Q: How does a small protein grip a site that offers nonpolar helix side chains beside a strand edge flanked by both positive and negative charges? The target is a thioredoxin family protein from Rhodobacterales.

Target: MSFVNRSFLALCLTAPLWATPSIADDPAQPEDTASDPALELVMVERAGCAWCARWNEEIAPIWPKSQEGAQAPLRRIDLHKIPDDLTLEREVIFTPTFILVDDDRELSRLEGYPGADFFWPIVSGMIAQATAATASDGGATPVEN

Starting minibinder: NEWIEFLYQIAKAMLKHLENNPDEELYFRIYKPDGISLYIGAYDEDDRERLEEYLKELEELRQ

Predicted starting complex, target first:
């Protein structure tokens, strides 16, 4: 009976080098760093205007919560007290009249309220046109008087 | 022209809406400086024909 005299202590080397793979740390793309246009939606209204009252009922509560409202905050003006700080292209004679301005200069307007289903796509398109114009530097056709 | 295309899409949608709602009366105008305006008045046969003419004119200009 031959006995084998070998006592080897097995060293268990644990190398936990299977660390979790680095999580991709792509930051959220930066937003809100672009120069913002100074857009406002000017609503020209008057007392006793039925279509103004309908807009105030259907749209006004939503406007400050909408993306359109974030891009063009509402400015209310009485038809009989148009401030002289606005550069308007023509007289306002209808209520409601919605004027999209950039730094108090008229870019476009919607005269009348066509109901909610058409108001939203119209003003969204007006804002989109204004935003595209400010992004396009120097490519616009000259303005004729 | 993006303004022309915008007006065209509004005019097209409005014509379809008014065909489905013949008693509806709407008045509005979309305008910008040095641009073509779109307007709609009280809806009757003459206003439908006028909107169809606007639509044709816009279609030619979008080309």

A: These structures and binding effects come from computation, not experiment. The binder has 63 residues, so higher numbers belong to the target. From the binder's first helix, Trp3 meets Gln129, Phe6 and Ile10 cover Ile122, and Ala13, Met14 and His17 gather around Phe118. On its first strand, Phe28 and Ile30 also reach Ile122, while Arg29 and Tyr31 make backbone hydrogen bonds with Glu111 and Arg109. This design is the reference until a variant outperforms it.

Q: What happens with W3L and Y31R?

A: Predicted affinity decreases sharply, and no reliable binding arrangement emerges. Leucine offers Gln129 less surface than tryptophan, and arginine puts a positive charge where Tyr31 lies against target Arg90 and Arg109. Either substitution could be responsible.

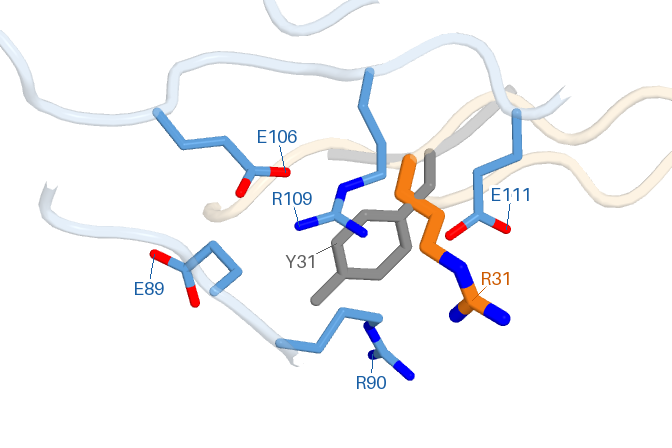
Y31R is shown near target Arg90 and Arg109, with the old side chain gray, the new one orange and target residues blue. Here and below, any dashes link polar atoms that lie close in one sampled model; the text goes by what most predictions agree on, which may be fewer bonds.

Q: And E2Q with I30L?

A: Predicted binding is essentially unchanged, so the reference stays. Gln2 makes a backbone hydrogen bond to Gln129, and Leu30 reaches Leu110 and Met126 as well as Ile122. Additional contacts need not mean a better design.

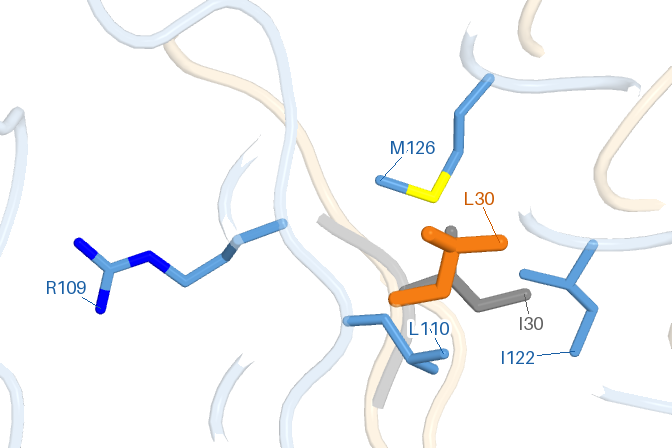
I30L is shown with target Leu110, Ile122 and Met126.

Q: What about M14V and Y31E?

A: This pair is predicted to boost binding and becomes the reference. Glu31 keeps the backbone bond to Arg109 and adds a salt bridge with Arg90. Val14 still touches Phe118, which gains binder Leu26 as a partner and largely loses Ala13. Charge pairing is a plausible cause, though the substitutions are not separated.

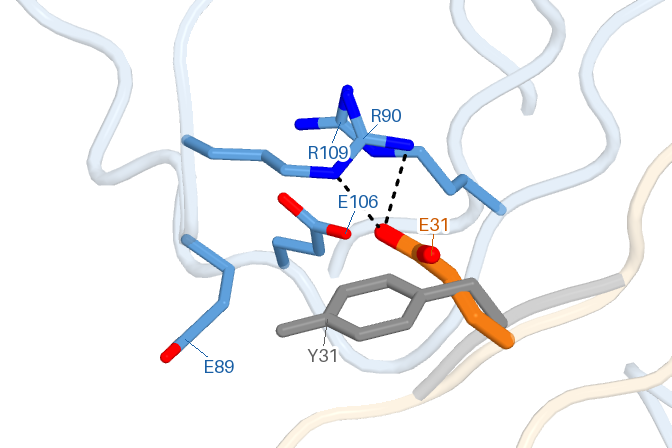
Y31E appears beside target Arg90, Glu106 and Arg109.

Q: How do F6W and R29N fare?

A: They are expected to hurt. Trp6 meets Ile122, Gly125 and Met126 just as phenylalanine does, but Ile10 loses contact with Pro121, perhaps because the larger ring shifts the helix. Asn29 keeps the backbone pairing with Glu111 while trading arginine's packing there for a hydrogen bond.

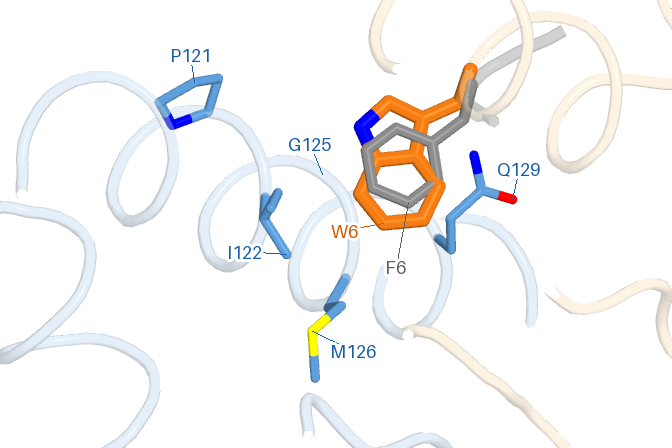
F6W is drawn with target Ile122, Gly125 and Met126.

Q: What do L26A and F28M do?

A: They are predicted to destabilize the complex greatly, leaving its geometry uncertain. In the reference, loop residue Leu26 covers Pro114 and Phe118, and Phe28 sits among Leu110, Pro114 and Ile122. Shortening one and removing the other's ring probably undermines this nonpolar cluster.

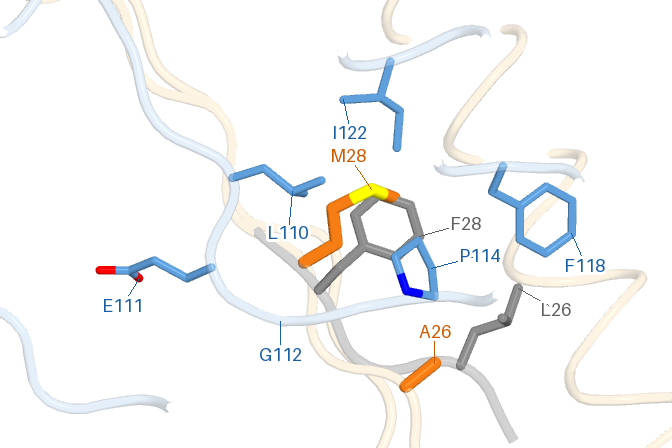
F28M and L26A are shown with target Leu110, Pro114, Phe118 and Ile122.

Q: And E2P with Y27L?

A: Predicted affinity holds level, and neither is kept. Pro2 preserves the hydrogen bond to Gln129, which uses the binder's backbone, and loop position 27 only grazes the target with either side chain.

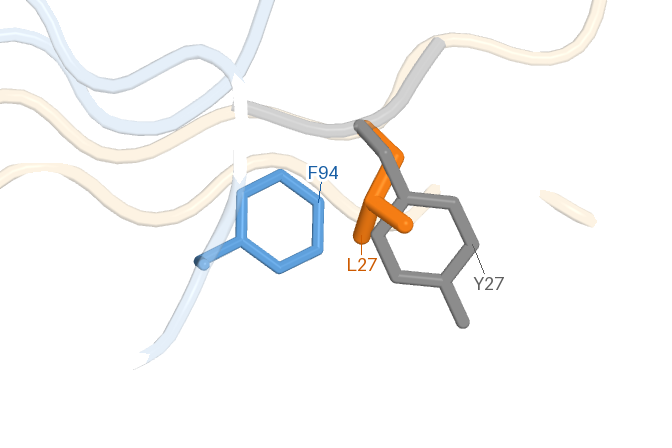
Y27L appears with target Phe94.

Q: What follows from L26S and E31D?

A: The variant is predicted to diminish binding. Small, polar Ser26 loses Phe118 and scarcely reaches Pro114. Asp31 retains the salt bridge and backbone bond, but its shorter side chain no longer rests on Arg109. Lost packing at either position could explain the decline.

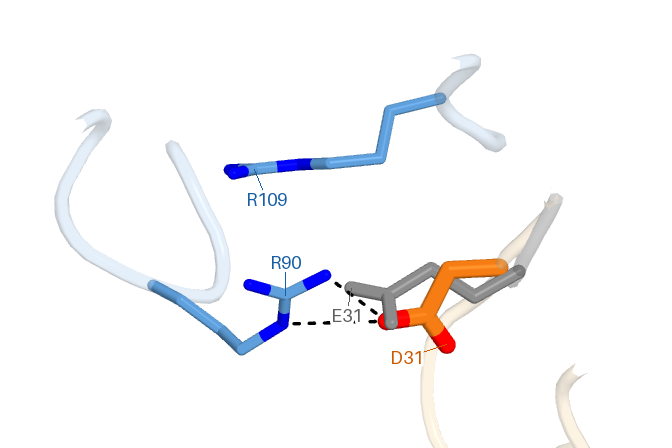
E31D is drawn beside target Arg90 and Arg109.

Q: What about E2P, A13R, Y54F and K56R together?

A: Predicted affinity increases, and all four enter the reference. Where Ala13 only brushes Phe118, the long Arg13 side chain lies against Pro121. Pro2 keeps its backbone bond, and positions 54 and 56, on the second helix, make no lasting target contact. Arginine's reach is the most visible explanation, but it cannot take sole credit.

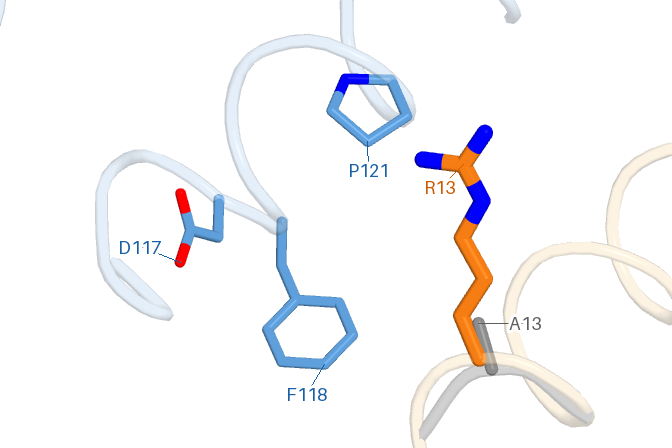
A13R is shown near target Asp117, Phe118 and Pro121.

Q: How about P2T and P33N?

A: No appreciable change in binding is expected, so the reference stands. Thr2 adds a hydrogen bond to Gln129, and loop residue Asn33 touches Glu89 as proline does, while Leu26 slips off Pro114. A surface hydrogen bond may gain little because water competes for it.

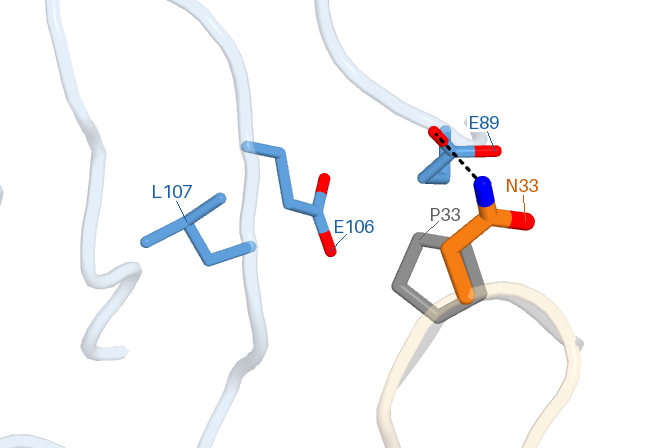
P33N appears with target Glu89, Glu106 and Leu107.

Q: And I10Y with L26F?

A: These are expected to hurt badly, and the binder can no longer be placed with confidence. Ile10 fits against Pro121 and Ile122, and Leu26 against Pro114 and Phe118. An aromatic ring may be too bulky in one or both places.

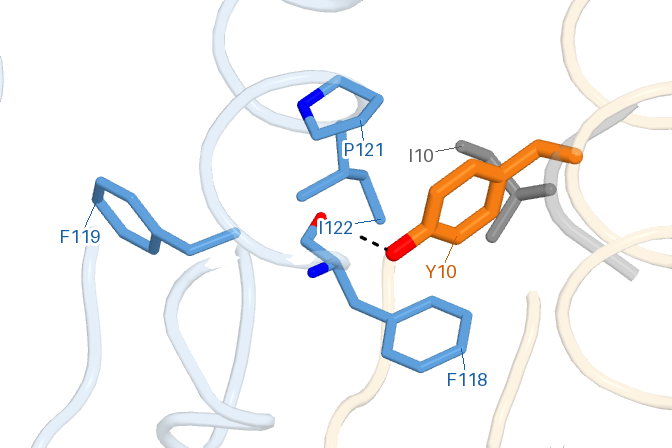
I10Y is drawn with target Phe118, Pro121 and Ile122.

Q: What comes of F6M, E31D, K32Y and P33Y?

A: Predicted affinity decreases steeply, with no dependable structure to interpret. The variant removes the Phe6 ring from the target helix, shortens Glu31, and puts large rings where Lys32 and Pro33 meet Ser108 and Glu89. Their separate effects are unknown.

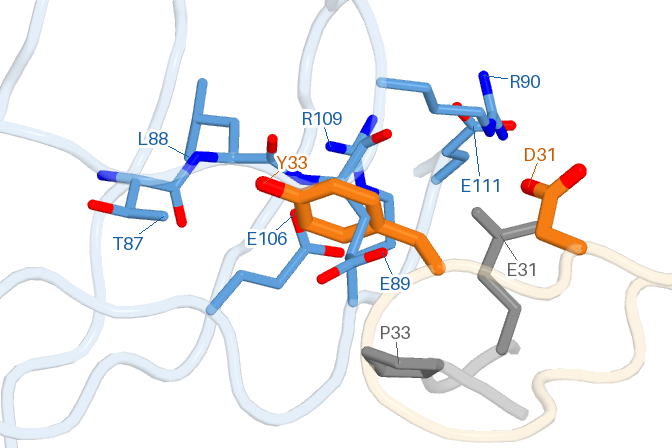
E31D and P33Y are overlaid on the reference pose near target Glu89, Arg90 and Arg109.

Q: What about I10A and I30W?

A: They are predicted to destabilize the complex severely, and its arrangement is unresolved. Both isoleucines contact Ile122 in the reference. Alanine may leave a gap, while tryptophan may crowd a strand position that accepts leucine.

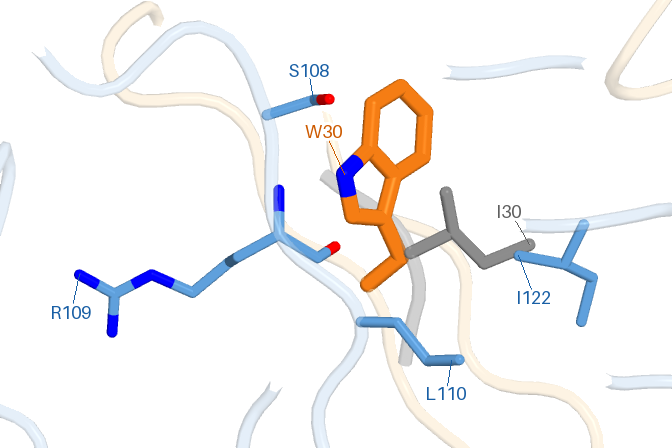
I30W is overlaid on the reference pose beside target Leu110 and Ile122.

Q: And P2R with W3Q?

A: This variant is predicted to diminish binding greatly. Arg2 keeps the backbone bond, but Gln3, though still touching Gln129, loses tryptophan's backbone bond to it and the contact with Ser108. Elsewhere, Phe6 shifts from Met126 to Gln129, and Leu26 leaves Pro114. Since position 2 accepts several other residues, losing the broad Trp3 ring is the likelier cause.

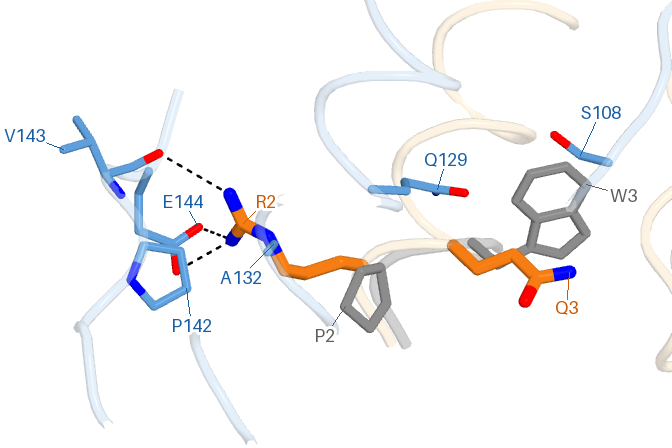
W3Q and P2R are shown with target Ser108, Gln129 and Ala132.

Q: What happens with P2S and I10E?

A: Predicted affinity hardly moves, and the reference remains. Ser2 loses the bond to Gln129, which Phe6 now touches. Glu10 meets Pro121 and Ile122 as isoleucine does, perhaps using its methylene groups while its charge stays in water.

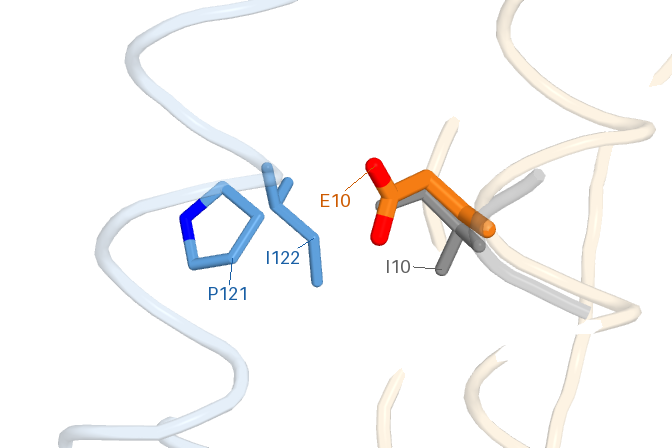
I10E appears against target Pro121 and Ile122.

Q: How do F28L, K32L, D44P and F54L fare?

A: A large decrease in affinity is predicted. Leu28 keeps Pro114 but loses Leu110 and Ile122, Leu32 only skims Ser108, and Trp3 loses that serine. Positions 44 and 54 have no stable target contact, although they could affect the fold. The lost reach of Phe28 is a reasonable suspect.

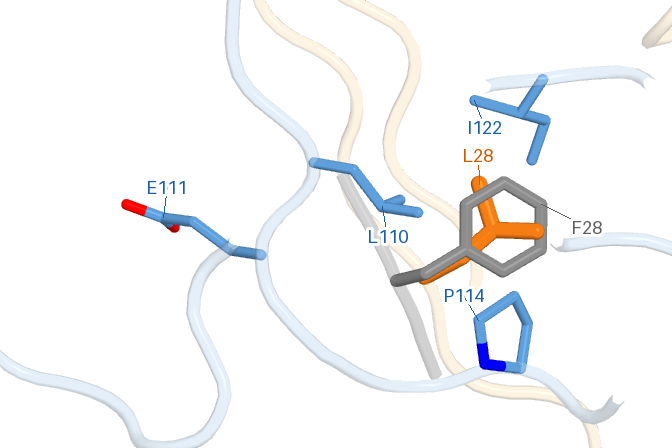
F28L is drawn among target Leu110, Pro114 and Ile122.

Q: What about P2N, R29V, E31K and K32N?

A: Together they are expected to hurt. Backbone pairing survives, but Val29 gives up arginine's salt bridge with Glu111. Lys31 forms its own bridge to Glu111, yet faces Arg90 with a like charge. Asn2 and Asn32 also loosen contacts with Gln129 and Ser108, so charge may be only part of the explanation.

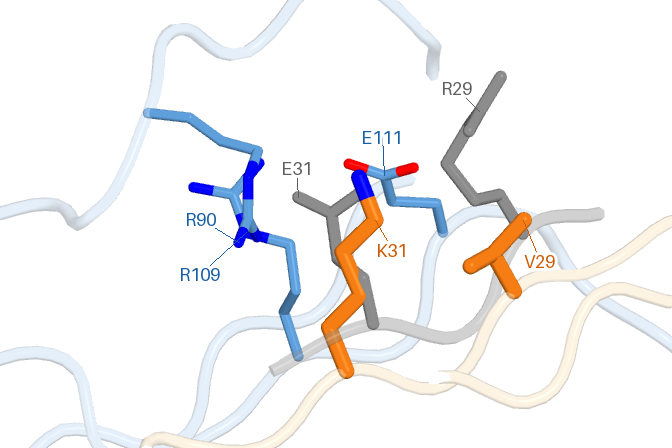
E31K and R29V appear with target Arg90, Arg109 and Glu111.

Q: And I10M with F28N?

A: They are predicted to diminish binding drastically, with no trustworthy placement of the binder. Methionine keeps position 10 nonpolar, whereas asparagine puts a small amide where Phe28 spans Leu110, Pro114 and Ile122. That mismatch seems the more probable cause.

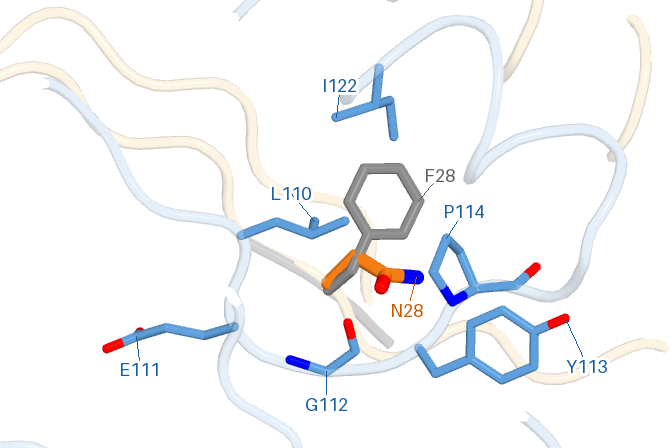
F28N is shown with target Leu110, Pro114 and Ile122.

Q: What do P2H and E57Y do?

A: They are predicted to stabilize the complex, and the variant becomes the reference. His2 makes the same backbone bond to Gln129 as proline, and position 57, on the second helix, has no persistent target contact before or after. The contacts do not explain this gain.

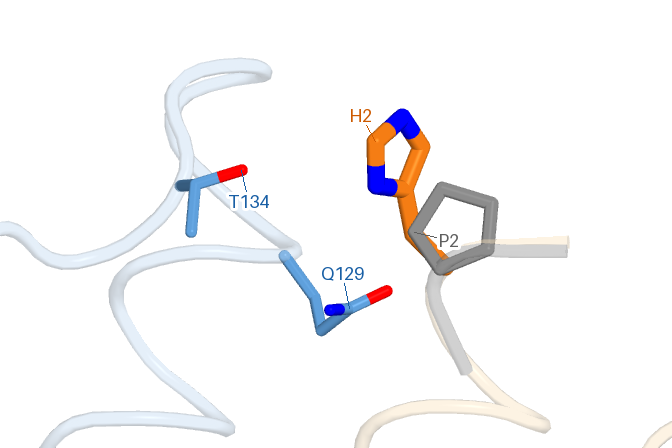
P2H is drawn near target Gln129 and Thr134.

Q: Which design is best overall?

A: The one carrying E2H, A13R, M14V, Y31E, Y54F, K56R and E57Y relative to the start. Its predicted binding is far better, and its interface is modelled with confidence.

Final sequence: NHWIEFLYQIAKRVLKHLENNPDEELYFRIEKPDGISLYIGAYDEDDRERLEEFLRYLEELRQ

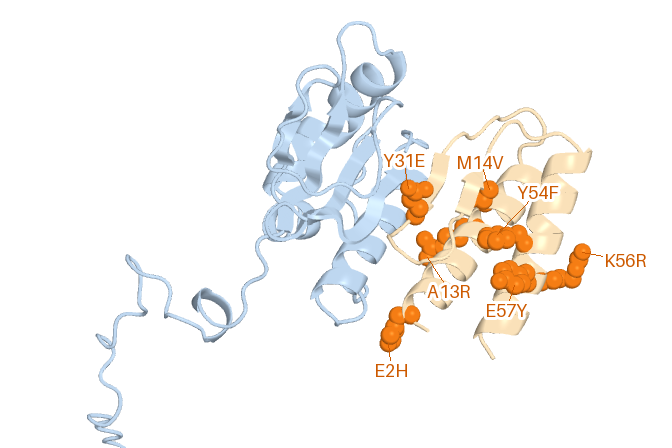
The whole final complex shows the target in pale blue and the binder in pale orange, with side chains that differ from the start as orange spheres.

Q: So what does this target want from a binder?

A: The predictions favor closely fitted nonpolar packing beside a paired strand. That means aromatic Trp3 against Ser108 and Gln129, Phe6 against Ile122, Gly125 and Met126, and Phe28 among Leu110, Pro114 and Ile122. Medium-sized side chains suit positions 10, 26 and 30, with glutamate tolerated at 10. Val14 and His17 cover Phe118, and Arg13 reaches Pro121. Along the strand, they favor intact backbone bonds with complementary charges, Arg29 toward Glu111 and Glu31 toward Arg90. Position 2 is permissive.

They disfavor replacing Trp3, Phe6 or Phe28, shrinking Leu26, putting large rings at 10, 26 or 30, and placing a positive charge at 31. Because the substitutions come in groups, each preference remains an inference.